Substitutions in a minibinder against an FeS cluster biogenesis protein

The target is an FeS cluster biogenesis domain-containing protein from unclassified Bacillota, or possibly one domain of it: MRITDNAKIVLQKVMLENERDCLWVGLQETCCGTSISVALAIAAEDDKVIEINGVPVIMQLEAVERADSIEIDEKDGQLFFNDTQAADCANCSH

The starting design is an 86-residue minibinder: SRVLISLNFLRNREPIVIMRTFDPDSEREVERAIDELIREVRRRGLDEELPSFMAMVNGYMMPGAKSEEELREKLRRLIEIVRAEN

Predicted complex (target, then binder):
């Protein structure tokens, strides 16, 4: 997984604002298949925290391979999730 | 064209995902989707998990909220960004 310098700045700000100190990255099942799940988290003592461009991340083992296709960027002040393996999800229903 | 919005929360090291599809160009569908998402957050009792949340539509991400009102405002802003891109 990659995090751009501009995305790092936004992530550091939102982590501070929400009293969180890292990203949590895992897998989620969607109607379009398996994708990356991202949330803000607080690291516990037993968490394995890695650094990605200076951002602390709790990367779930099962997410490591899928996360290789992910870049978190910044676009007009918003975080932006680039996924080179994204599937078209327009047909999902609830 | 319909889009998928996903809300991700972290509870006890497990992701909780809420998803809806809607037409971003239909104001009625947008308001309904936001209302349905908020009702699901309430039904699941996710108030304490709001600061962990990450919303995503068409790659745009919006993290964290300190209240349900802030969550609603962030969802509306996120959808406006997507609508303006269309």
């Amino acid at each position: 997984m990659r995090i751009t310098d501009n995305a790092k700045i936004v992530l550091q700000k939102v982590m501070l604002e929400n009293e969180r100190d890292c990203l949590w990255v895992g897998l989620q099942e969607t109607c379009c298949g398996t994708s990356i799940s991202v949330a803000l988290a607080i690291a516990a003592e037993d968490d394995k925290v890695i650094e990605i461009n200076g951002v602390p991340v709790i990367m779930q083992l099962e997410a490591v391979e899928r996360a290789d296709s992910i870049e978190i960027d910044e676009k007009d002040g918003q975080l932006f999730f680039n996924d080179t393996q994204a599937a078209d999800c327009a047909n999902c229903s609830h | 064209s319909r889009v998928l919005i996903s809300l991700n929360f972290l509870r006890n090291r497990e992701p909780i995902v809420i998803m809806r599809t809607f037409d971003p160009d239909s104001e009625r569908e947008v308001e309904r989707a936001i209302d349905e998402l908020i009702r699901e957050v309430r039904r699941r009792g996710l108030d304490e998990e709001l600061p962990s949340f990450m919303a995503m539509v068409n790659g745009y991400m919006m993290p964290g909220a300190k209240s349900e009102e802030e969550l609603r405002e962030k969802l509306r802003r996120l959808i406006e960004i997507v609508r303006a891109e269309n």

The site includes the target's hydrophobic strand residues W24, V38, L40, L79, F80 and F81, a helix carrying V14 and N18, and a loop around T30. All structures here are computed, and the changes in binding come from a model's judgment of those interfaces, with nothing measured.

Each candidate is built from and compared with the template, the best design so far. Residues belong to the binder unless marked as the target's.

Suppose someone swaps in E14->D/M54->L/Y60->R. Among these strand residues, E14 has no steady partner, M54 rests on target V38, and Y60 lies against target K75 and F80. Is that an upgrade for binding? No, a predicted downgrade. L54 adds target A39, while R60 keeps target F80 but brings a positive charge near target K75. N8 also loses its hydrogen bond to target S37. Charge repulsion is a plausible cause, though no substitution is tested alone.

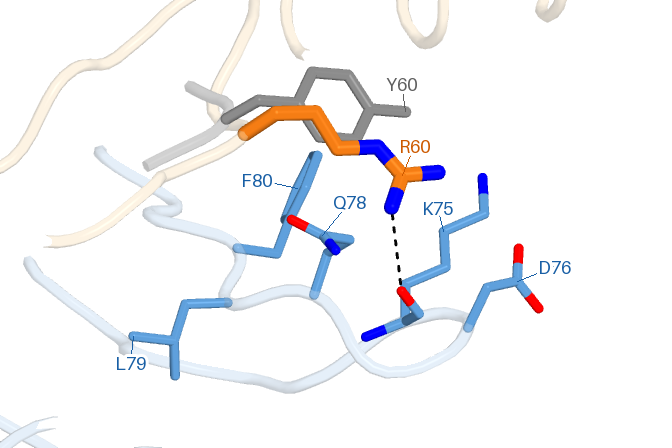
Y60->R near target K75, Q78 and F80, with the old side chain gray, the new one orange and target residues blue. These views use one predicted model apiece and draw its polar contacts as dashes; the text goes by what most predictions agree on, which may be fewer bonds.

True or false: R20->K, at a binder strand position that only grazes target H94, would boost affinity. False; predicted affinity stays level. K20 has no steady contact, and P51 picks up target N18. Keeping the charge at such a peripheral position probably changes little.

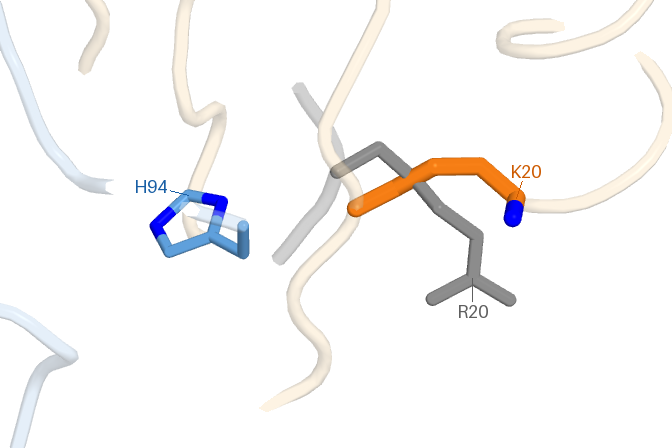
R20->K beside target H94.

Is binding enhanced by I81->L, where the helical isoleucine leans on target Q78? No, it is essentially unaltered in the model. Leucine meets the same residue, so the two similarly sized hydrophobic side chains appear interchangeable here.

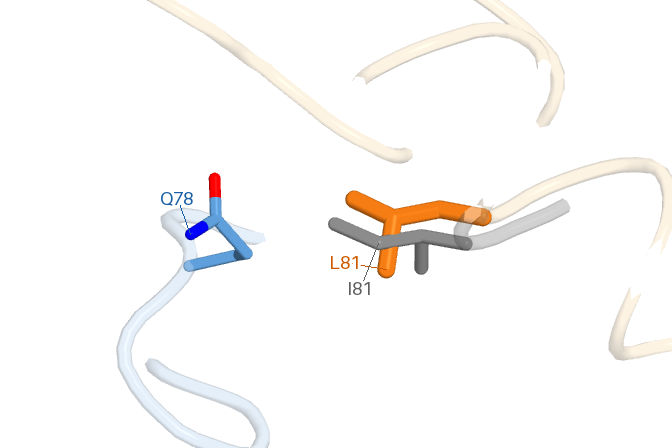
I81->L beside target Q78.

Suppose the candidate is P15->A/M19->E/N58->Q. On one strand, P15 contacts target W24 and M19 contacts target T30, while loop residue N58 brushes target F80. Is that an upgrade? No, the prediction is more of a wash. A15 and Q58 keep the old contacts, E19 only skims target Q28 and T30, and T21 no longer rests against target C92. The weakened contacts may matter little, or opposing effects may cancel.

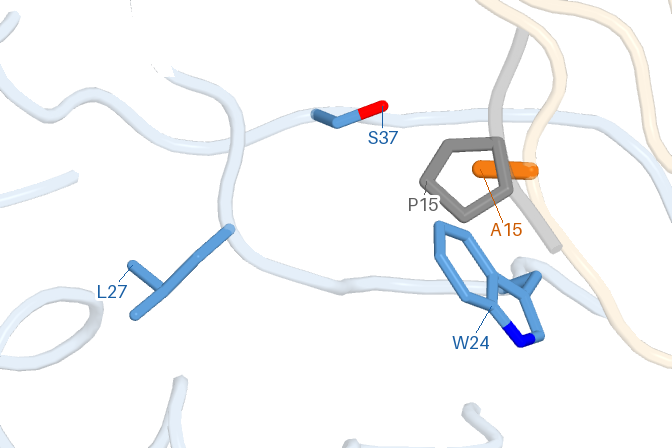
P15->A with target W24, L27 and S37.

True or false: G64->R, in a loop that lightly touches target N18 and L40, would raise affinity. False; predicted affinity falls sharply. Arginine lies against target N18 and hydrogen-bonds to it, and M54 gains target L40. However, N8, P51 and P63 lose their contacts with target S37, R20 and L40, respectively. The bulky side chain seems to gain a local bond by unsettling the wider fit.

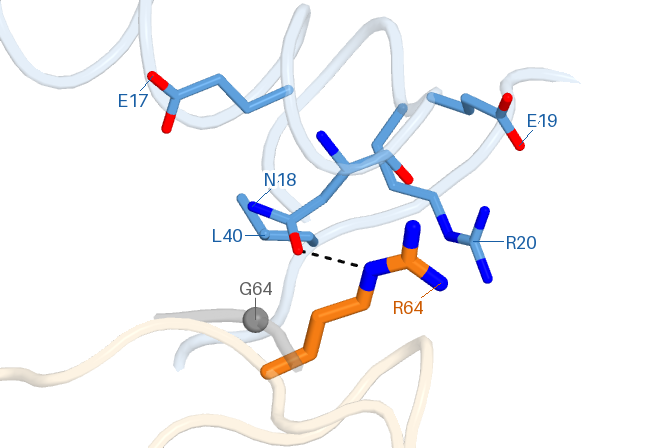
G64->R among target E17, N18, R20 and L40.

Is binding enhanced by P63->L, where the strand proline sits against target V14, L40 and L79? Yes, the model has it enhanced, and this candidate becomes the template. Leucine touches the same residues, so the contacts alone do not explain the gain. It may fill this hydrophobic patch more snugly, or suit a strand better than proline does.

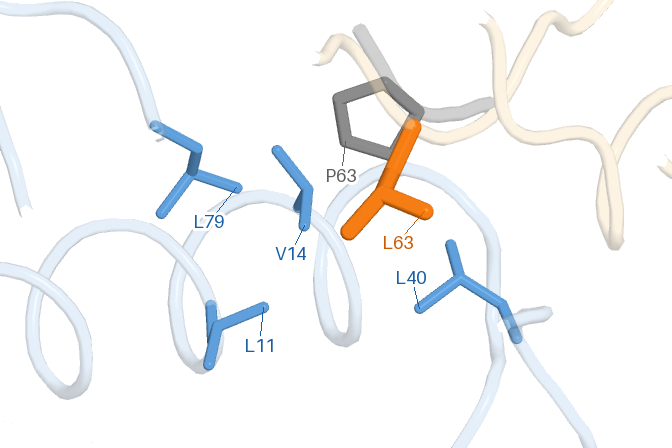
P63->L among target L11, V14, L40 and L79.

Suppose E48->F replaces a helical glutamate that just reaches target R20. Would binding get an upgrade? No, it is a wash in the model. Phenylalanine is equally marginal against target R20, although M61 gains target I72 elsewhere. The ring probably finds too little surface to bury.

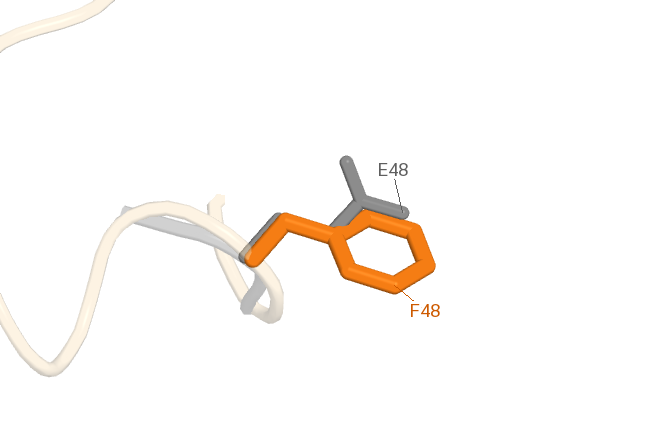
E48->F, with no target residue close enough to draw.

True or false: S52->N would boost affinity at a helix position whose backbone hydrogen-bonds to the backbone of target L40. False; computed affinity holds steady. Asparagine keeps that bond and also rests against target L40. L10 gains target A39 and M61 gains target I72, while M54 loses target V38. The backbone bond, available to either residue, may be what counts here.

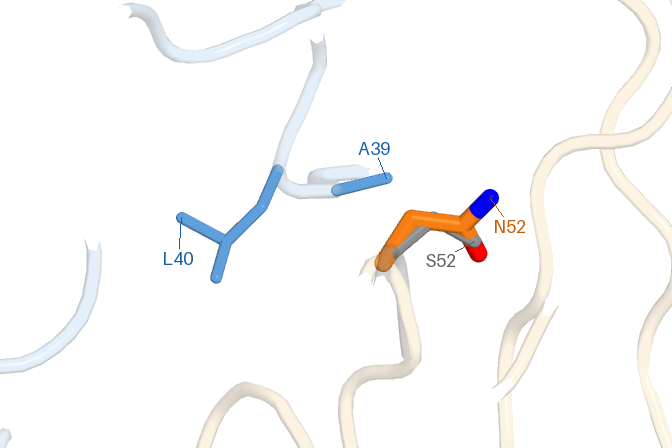
S52->N beside target A39 and L40.

Does M56->I, on a strand that presses against target F81, enhance binding? No, predicted binding is essentially unchanged. Isoleucine meets the same aromatic ring, which suggests that either hydrophobic side chain can cover it.

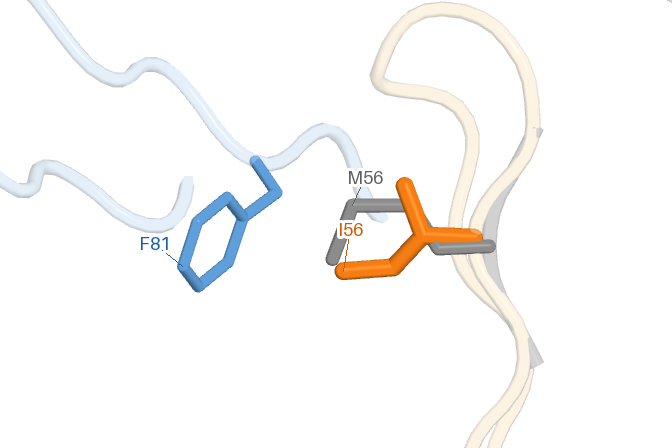
M56->I beside target F81.

Suppose someone introduces M62->N, where the strand methionine has only glancing contact with target Q78. Is that an upgrade? No, a severe predicted downgrade. The model cannot place this candidate on the target with confidence, so there are no new contacts to interpret. Asparagine generally favors strands less than methionine does, and might disturb the segment that presents M61 and L63, but that is conjecture.

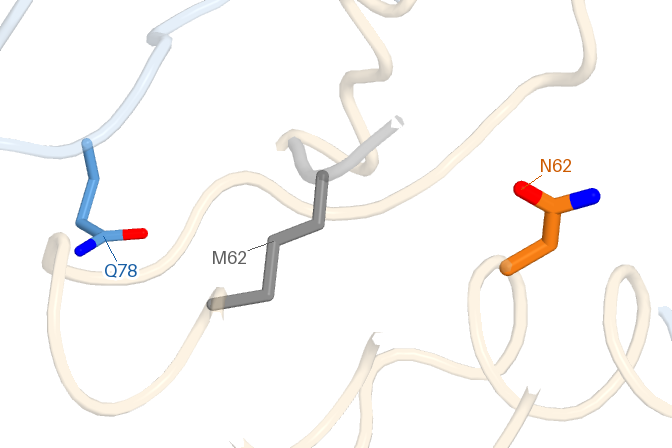
M62->N, drawn on the template's pose, beside target Q78.

True or false: V17->L/M19->E/S52->G would boost affinity, given that V17 contacts target Q28, M19 contacts target T30, and S52 shares a backbone hydrogen bond with target L40. True; predicted affinity goes up, and all three substitutions join the template. L17 spans target Q28 and T30, E19 lies against target T30, and G52 keeps the backbone bond. L4 also gains target C31, and L10 gains target A39. Closer packing along these strands may help, but no single substitution can take the credit.

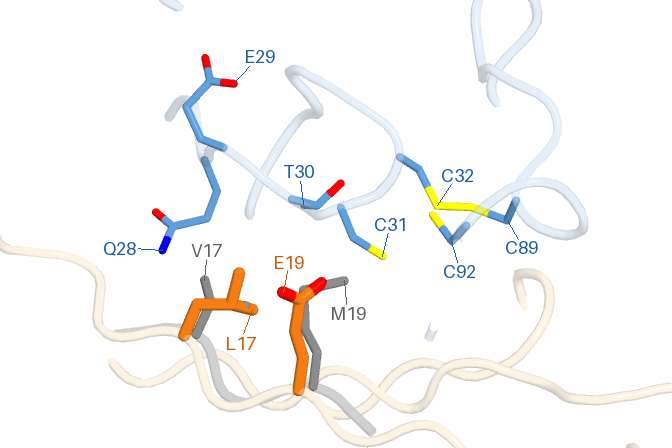
V17->L and M19->E near target Q28, E29, T30 and C31.

Is binding enhanced by E19->R, which reverses the charge of the residue lying against target T30? No, modelled binding is about the same. Arginine keeps that contact, so charge seems unimportant here. L4 loses target C31 and L17 loses target T30, which cautions against crediting those contacts for the previous gain.

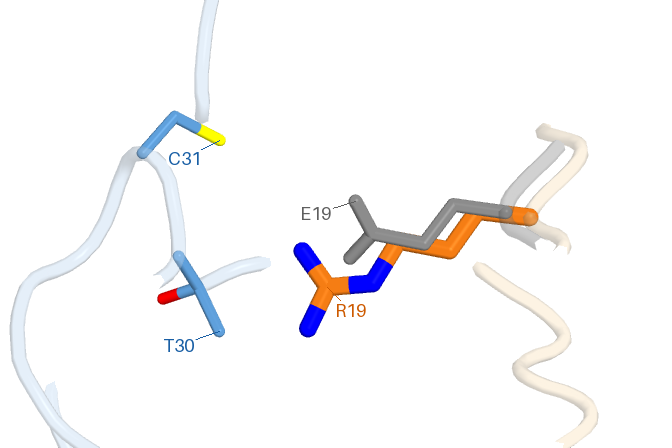
E19->R beside target T30 and C31.

Suppose the candidate carries E48->Y/G59->N/G64->R. E48 grazes target R20, loop residue G59 pairs backbone to backbone with target F81, and G64 brushes target N18 and L40. Is that an upgrade? No, a large downgrade in predicted binding. Y48 has no steady partner. N59 keeps the backbone pairing, adds a hydrogen bond to the backbone of target F81 and touches target F80, while E85 gains a salt bridge to target K75. R64 presses on target N18, and the hydrogen bonds from A65 to target N18 and N8 to target S37 disappear. G64->R is the likeliest cause, since it does similar harm alone; the effects of the other two remain unknown.

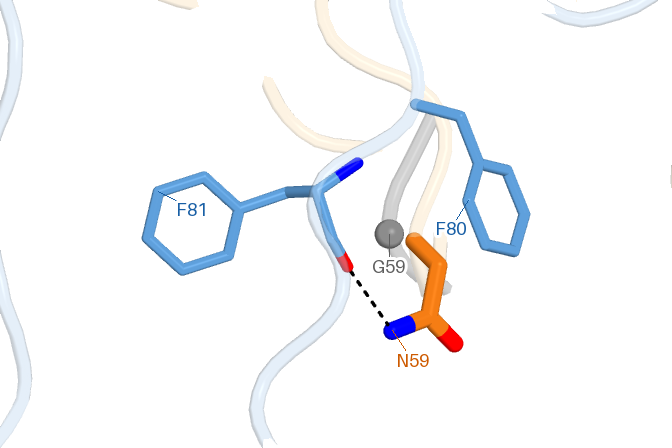
G59->N beside target F80 and F81.

True or false: T21->S would raise affinity, where the template's strand threonine hydrogen-bonds to the backbone of target H94. False; affinity is predicted to stay level. Serine rests against target H94 without that bond. This is the end of the target chain shown, where contacts may be too loose to matter much.

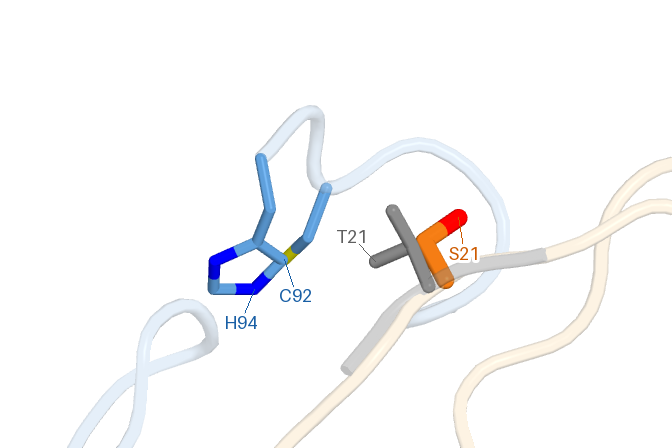
T21->S near target C92 and H94.

Does L4->V, shortening a strand residue that touches target C31, enhance binding? No, it is essentially unaltered in the prediction. Valine meets both target C31 and C92, and E19 gains a hydrogen bond to the backbone of target C31. Extra contacts in this cysteine-rich region apparently add little.

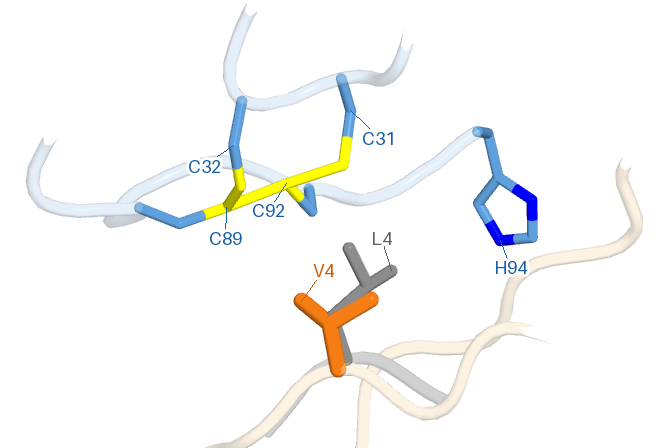
L4->V among target C31, C32, C89 and C92.

Suppose G64->P stiffens the loop where glycine skims target N18 and L40. Would that upgrade binding? No, the model predicts a steep downgrade. Proline sits against both residues, and E19 gains a hydrogen bond to the backbone of target C31. Yet L10, P51 and L63 lose target A39, R20 and L40, respectively. Taken with arginine, this suggests that position 64 has little room for a side chain, or needs a backbone shape that glycine adopts easily.

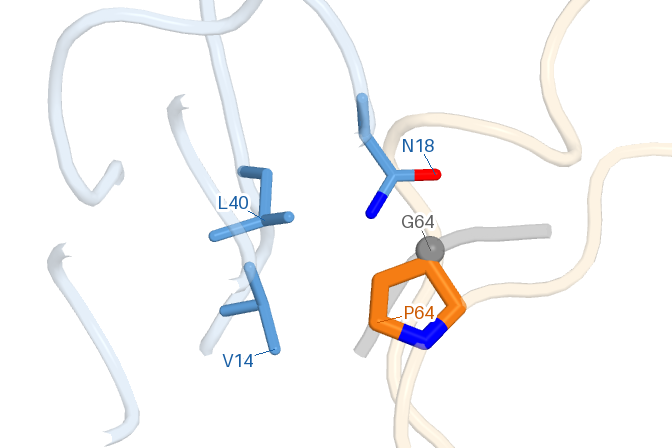
G64->P near target V14, N18 and L40.

The best design overall carries V17->L/M19->E/S52->G/P63->L, has a confidently modelled interface, and is predicted to bind far better than the start: SRVLISLNFLRNREPILIERTFDPDSEREVERAIDELIREVRRRGLDEELPGFMAMVNGYMMLGAKSEEELREKLRRLIEIVRAEN

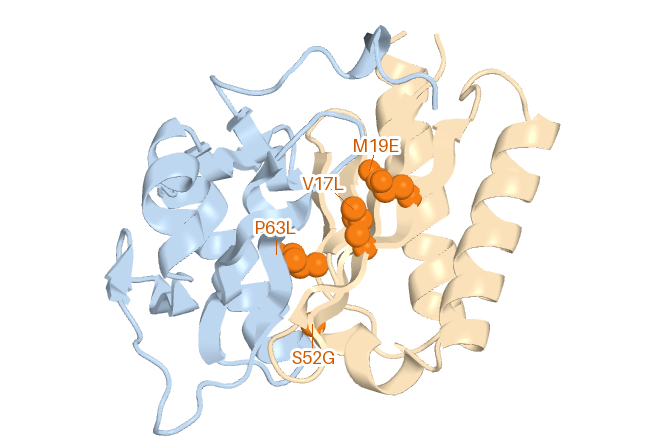
The whole final complex, with the target pale blue, the binder pale orange and side chains that differ from the start as orange spheres.

The predictions favor a binder that covers this target's hydrophobic surface while keeping its backbone close. Leucine at 63, against target V14 and L40, is the one substitution that helps when tried alone. Nearby, M61 covers target I72, L79 and F81, and methionine or isoleucine serves at 56. Backbone hydrogen bonds join G52, G59, M61 and A65 to target L40, F81, L79 and N18, respectively. Elsewhere, L10 and P15 cover target W24, N8 bonds to target S37, and R13 forms a salt bridge with target D47, though these positions are not tested individually. L17, E19 and G52 are favored as a set.

The predictions also favor keeping glycine at 64 and methionine at 62, however slight their contacts look beforehand. They argue against arginine or proline at 64, asparagine at 62 and, less certainly, a positive charge in place of Y60 beside target K75. The single substitutions tried at 4, 19, 20, 21, 48, 52 and 81 make little predicted difference, and a new local contact appears a poor trade when it disturbs the fit elsewhere.